# A nanobody against MT2245, swap by swap

The target was the NlpC/P60 domain of MT2245, a probable endopeptidase from Mycobacterium tuberculosis.

Target sequence: GGDRTAVVQAALTQVGAPYAWGGAAPGGFDCSGLVMWAFQQAGIALPHSSQALAHGGQPVALSDLQPGDVLTFYSDASHAGIYIGDGLMVHSSTYGVPVRVVPMDSSGPIYDARRY

The binder was a 125-residue nanobody that began as: QVQLQESGGGLVQPGGSLRLSCAASGFTFSIFDMSWVRQAPGEGREWVSYINFNGDKTYYADSVKGRFTIARDNVKNTLYLLMDSLKSDDTAVYYCARLVNAGLGRVTLDDADVWGQGTQVTVSS

Predicted starting complex, target first:
Amino acid sequence: GGDRTAVVQAALTQVGAPYAWGGAAPGGFDCSGLVMWAFQQAGIALPHSSQALAHGGQPVALSDLQPGDVLTFYSDASHAGIYIGDGLMVHSSTYGVPVRVVPMDSSGPIYDARRY
Amino acid sequence: QVQLQESGGGLVQPGGSLRLSCAASGFTFSIFDMSWVRQAPGEGREWVSYINFNGDKTYYADSVKGRFTIARDNVKNTLYLLMDSLKSDDTAVYYCARLVNAGLGRVTLDDADVWGQGTQVTVSS
């Protein structure tokens, strides 16, 4: 719905934040930590686990993606990001790379898409 | 189709004012930072002004500070540039641009992923 704009807006305020293993708050995020934190700003509690994110909520076909949908990556669902529209996502990818917007296909094979 | 369309340019005397508009369509306008960029004849593109997605943060190039005002209307999906006290040096094509990753730096042309077609502003001497 329309409240997923707030999730995307929250995540985008964190562009530039450093990657931190186990991080889930401003000042440092890992991939699922950014997702969890952004949804928390909209009042939605999600787990700090990309694997758990890959199996919750409602499944979404890639043709039906909307801003705020959660993308997970690799065969083991070991990475996560937030779709923001137009083939783009925001994510905290790895050590030394800040939170930023990238093409959704730049992080490797998509495992699944979920709508919370 | 993702589009930005500028309007409001024209011929104006020094000291005059113009209001530029940029209509956005085909994307969720309210989640993107936006900017105005201008290009004078024979010159490179010059960053003019920036506004973040909710409008609470703005900044301006020194050459326009105090004379230009950037604003946005997220209900109407429109970006504005109010230009006062225009000088001949302001003659340029003005572009609006959608930004990604603007939080990594304050002003950069590399942050823009969608551009409008431009609107001509001519300040006659």

The site on the target combined helical residues (T5, V8, Q9, L12, T13), strand residues (I84, L88, R100, V101) and loop residues (V15, G16, P67, D86). Numbering runs sequentially along each chain and follows no antibody scheme.

All structures and outcomes here were predicted, and experiments might show something different. A script chose the swaps, applying each set to the best design so far, called the parent.

## CDR1 and CDR3

The first variant was I31L+V100L+G103V, with one swap in the binder's CDR1 loop and the others in CDR3. The old residues had no assignable contacts, because the starting nanobody could not be placed reliably on the target. With these swaps, the predicted complex appeared far more stable than the parent's.

Binder L31 lay against target V8, Q9, L12 and P67, and binder L100 against target L88 and V101, while V103 found no lasting partner. The leucines plausibly suited these mostly nonpolar patches, though no swap could be credited alone. All three were carried forward.

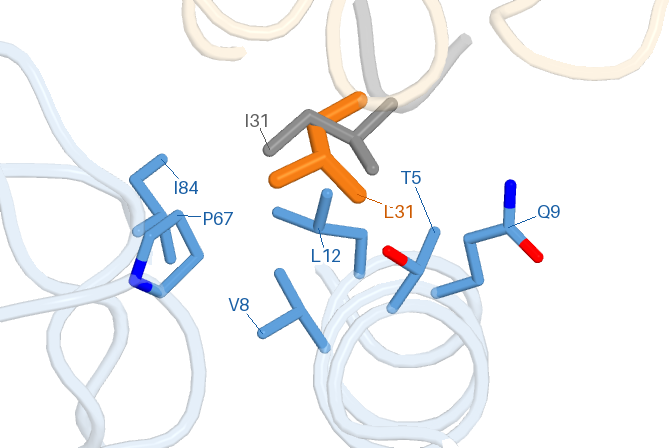
I31L, with the old side chain in gray, the new one in orange, and target T5, V8, Q9, L12, P67 and I84 in blue. These views use one predicted model apiece and draw its polar contacts as dashes; the text counts only contacts that most of the models share.

Next came L100V+R106T+T108S, all in CDR3. L100 had touched target L88 and V101, while R106 and T108 had no consistent contacts. Modelled with the target, this variant seemed a weaker binder. The valine still met target V101 but missed L88. Its shorter reach was a likely cause, although the other swaps may have contributed.

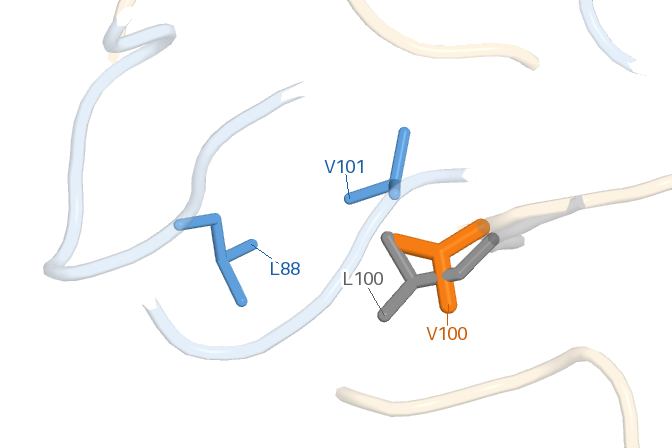
L100V beside target L88 and V101.

R98Y replaced a CDR3 arginine that formed a salt bridge with target D86. The computed association was strongly disfavored relative to the parent, and no dependable pose emerged. Tyrosine is neutral, so losing the charge pair was the probable reason.

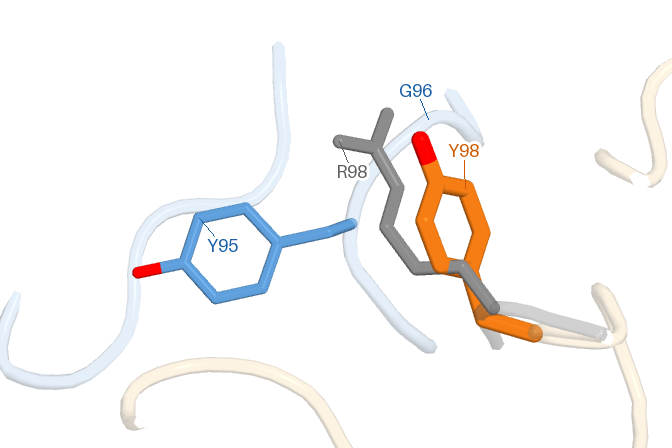
R98Y near target Y95 and G96, with the parent laid onto the variant's pose.

S30I+L100M+N101F changed both loops. The backbone of S30 had hydrogen-bonded to target Q9, and L100 had covered target L88 and V101. Binder N101 had rested on target R100 and V101, hydrogen-bonding to the latter's backbone. The model said these swaps greatly weakened the interface, leaving the nanobody's position uncertain. Phenylalanine's side chain cannot supply asparagine's hydrogen bond, but any of the swaps could have been responsible.

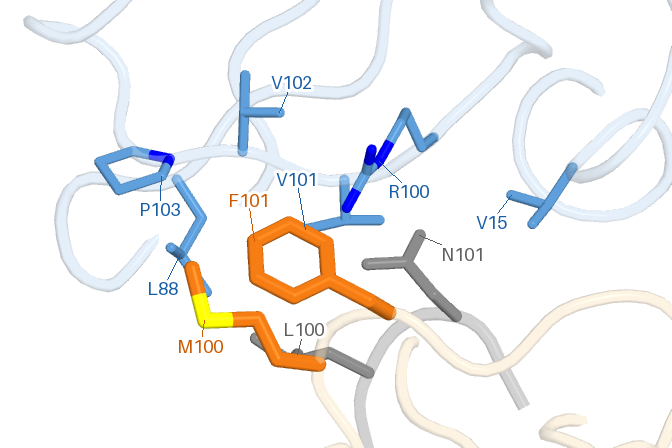
N101F and L100M with target V15, L88, R100, V101, V102 and P103.

F32I exchanged a CDR1 ring that sat against target I84 and L88. In the prediction, the variant behaved as a severely compromised binder, with no clear placement. Isoleucine is also hydrophobic, which suggested that these strand residues needed the size or flat shape of phenylalanine.

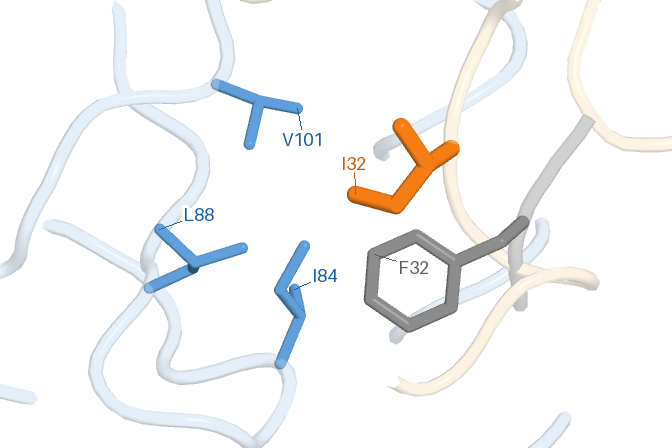
F32I beside target I84, L88 and V101.

S30Q+R98N+N101Y altered the residues making polar links to target Q9, D86 and the V101 backbone, respectively. Carrying these swaps, the modelled complex appeared far less stable than the parent's, and its contacts could not be trusted. The missing charge at binder position 98 fitted the R98Y result, though its share could not be separated out.

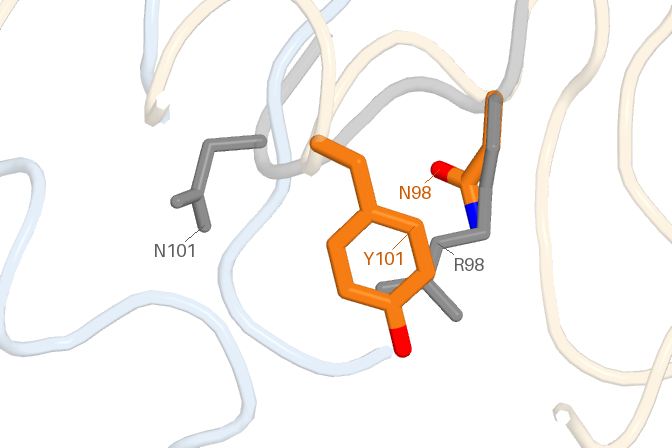
N101Y and R98N, with the parent superimposed on the variant's pose.

N101V changed only the binder asparagine that touched target R100 and V101. Modelled in complex, the variant seemed a much weaker binder and had no settled pose. Valine is close to asparagine in size but lacks its amide, so the hydrogen bond to the target backbone probably mattered.

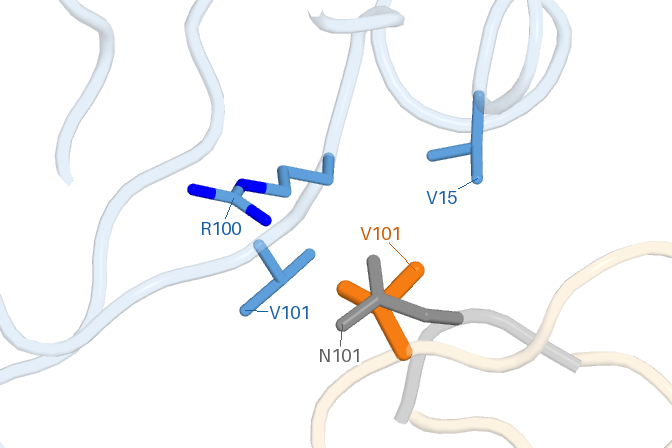
Binder swap N101V beside target V15, R100 and V101.

S30L+F32M+R98L put nonpolar side chains at positions that had met target Q9, the I84 and L88 pair, and D86. Predicted association was heavily disfavored relative to the parent, and the model found no convincing arrangement. Removing the ring and the charge together was a plausible cause, since single swaps had shown both positions to be sensitive.

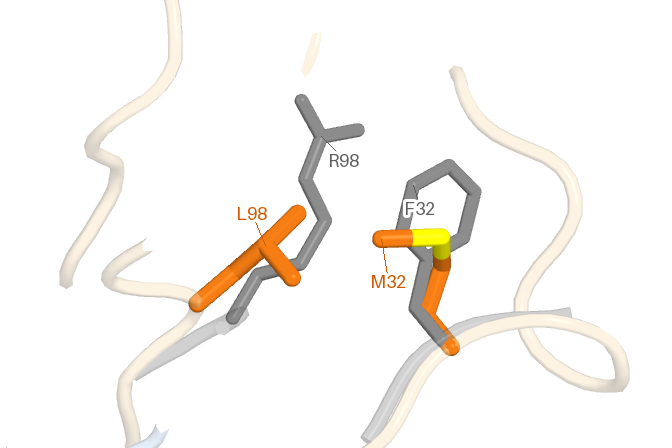
F32M and R98L, with the parent overlaid on the variant's pose.

## CDR2 at the target helix

F53L replaced the CDR2 phenylalanine that leaned on target Q9. According to the model, the swap weakened the interface. L53 lay against target L12 instead, and binder L31 also lost touch with Q9. The ring may have helped seat CDR1 against the helix.

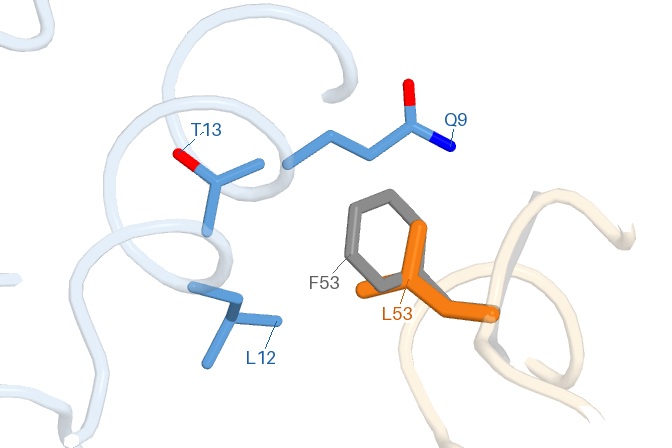
F53L beside target Q9, L12 and T13.

## Along CDR3

A102V enlarged a binder residue that had no persistent contact with the target. The variant behaved as a slightly improved binder in the prediction. The valine made no steady contact either, so the contacts did not explain this small gain. A102V joined the parent.

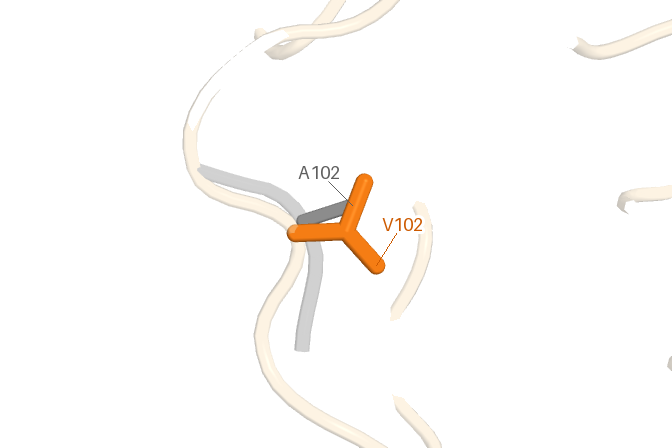
A102V in the binder's CDR3.

R98Y was then tried on this updated parent, again replacing the arginine paired with target D86. With the tyrosine, the computed complex appeared far less stable and once more lacked a reliable pose. The repeat reinforced the inference that the salt bridge anchored the nanobody.

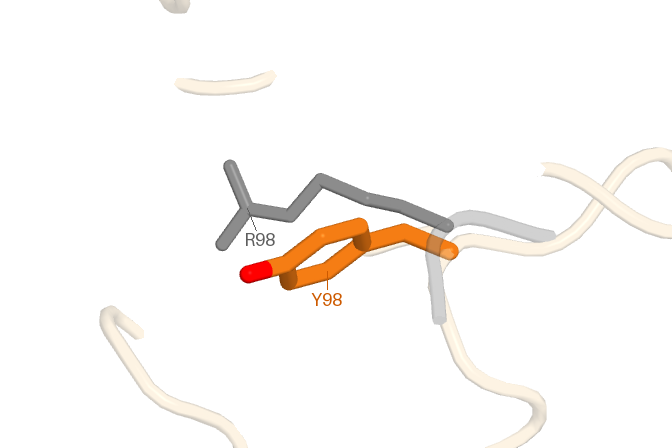
R98Y, with the parent laid onto the variant's pose.

D113N changed a CDR3 aspartate that sat close to target D86, another negative side chain. Modelled with the target, the variant seemed a stronger binder. N113 formed no lasting contact, so the benefit probably came from removing repulsion while keeping a similar shape. This variant became the parent.

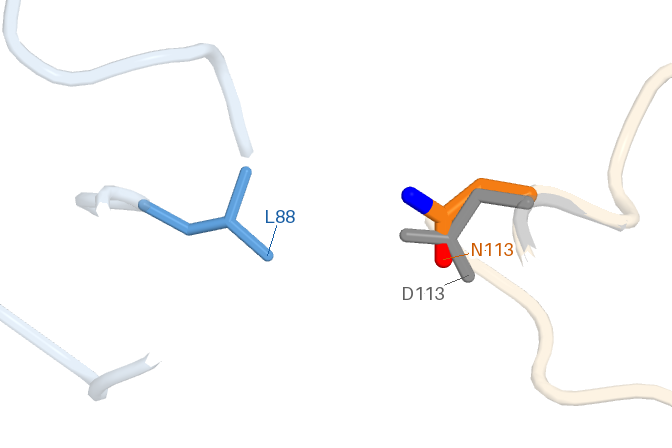
D113N with target L88.

## The aromatic residues of CDR1 and CDR2

F53Y added a hydroxyl to the binder ring resting on target Q9. For this variant, predicted association was disfavored relative to the parent. Y53 still touched Q9, and binder N101 gained a contact with target V15. However, target Q9 lost both its hydrogen bond to the binder's S30 backbone and its packing with L31. Accommodating the hydroxyl may have nudged CDR1 away from Q9.

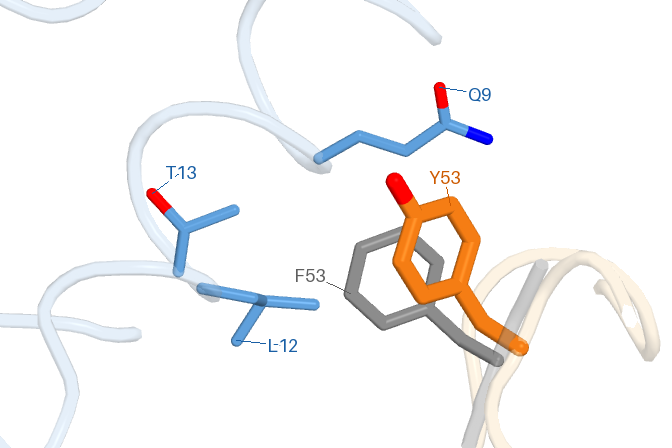
F53Y beside target Q9, L12 and T13.

F32E put a glutamate where the binder's ring had met target I84 and L88. The model indicated a greatly weakened interface and could not place the nanobody with confidence. A charge is costly to bury against nonpolar residues, and, as with F32I, losing the ring probably hurt as well.

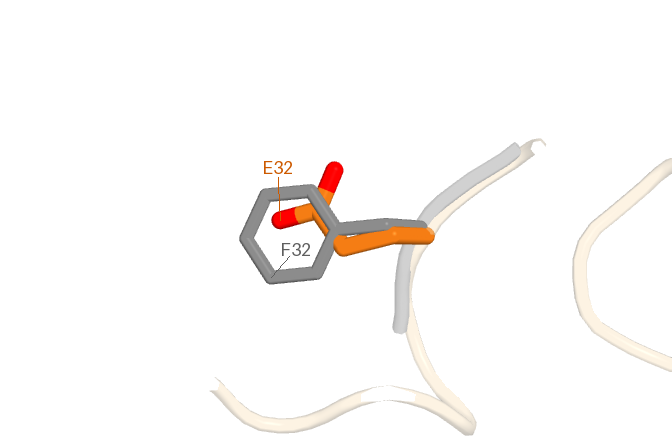
F32E, with the parent superimposed on the variant's pose.

F53L was tried again, now alongside A102V and D113N, replacing the ring that contacted target Q9. It behaved as a compromised binder in the model. L53 only grazed target L12, binder S30 lost its hydrogen bond to Q9, and binder L31 lost target Q9 and P67. Every swap at position 53 had disturbed CDR1's contacts, suggesting that phenylalanine supported the neighboring loop.

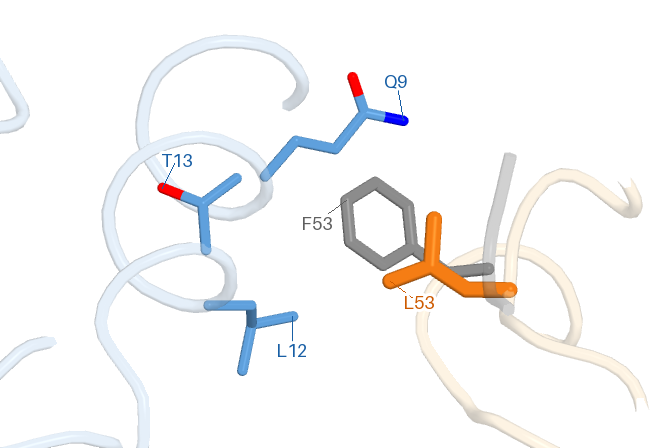
F53L with target Q9, L12 and T13.

## CDR3 at the target strands

L100V, this time alone, shortened the binder leucine spanning target L88 and V101. Carrying this swap, the predicted complex appeared less stable than the parent's. The valine retained only target V101. With no accompanying swaps, the result pointed to leucine's extra reach toward L88 as its advantage.

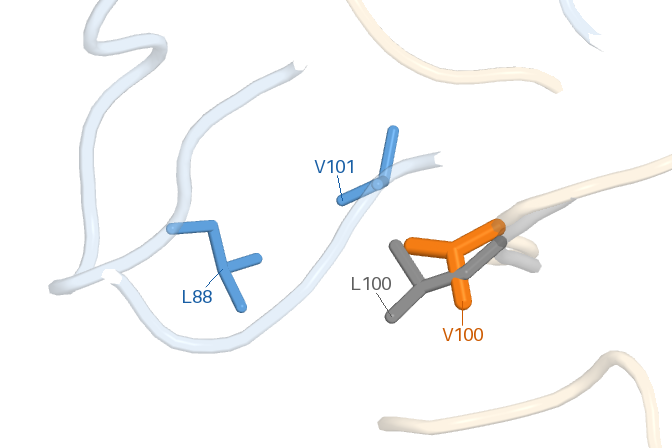
L100V with target L88 and V101.

## The whole interface

The best design was I31L+V100L+A102V+G103V+D113N. It was predicted to bind far better than the starting nanobody, with moderate confidence in the modelled interface.

Final sequence: QVQLQESGGGLVQPGGSLRLSCAASGFTFSLFDMSWVRQAPGEGREWVSYINFNGDKTYYADSVKGRFTIARDNVKNTLYLLMDSLKSDDTAVYYCARLLNVVLGRVTLDDANVWGQGTQVTVSS

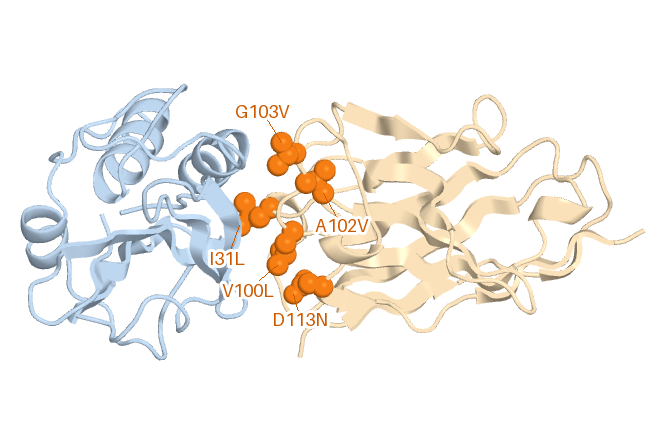
The final complex, with the target in pale blue, the binder in pale orange and side chains that differ from the start as orange spheres.

The predictions favored nonpolar side chains of particular shapes. Binder L31 covered target V8, Q9, L12 and P67, although its contribution was never isolated. On the strands, the target's I84 and L88 preferred phenylalanine at binder position 32, and its L88 and V101 preferred leucine at position 100. Phenylalanine also did best at binder position 53, beside target Q9.

The favored polar links were a salt bridge from binder R98 to target D86, a hydrogen bond from binder N101 to the target V101 backbone, and another between the binder's S30 backbone and target Q9. S30 was never changed alone, so its side-chain needs remained open. Target D86, which also touched binder framework residue V2, was better matched by a neutral amide than an acid at binder position 113.

The model argued most strongly against giving up the binder's ring at 32, positive charge at 98 or amide at 101. It also disfavored shortening L100, replacing F53 with leucine or tyrosine, and leaving a negative charge next to target D86.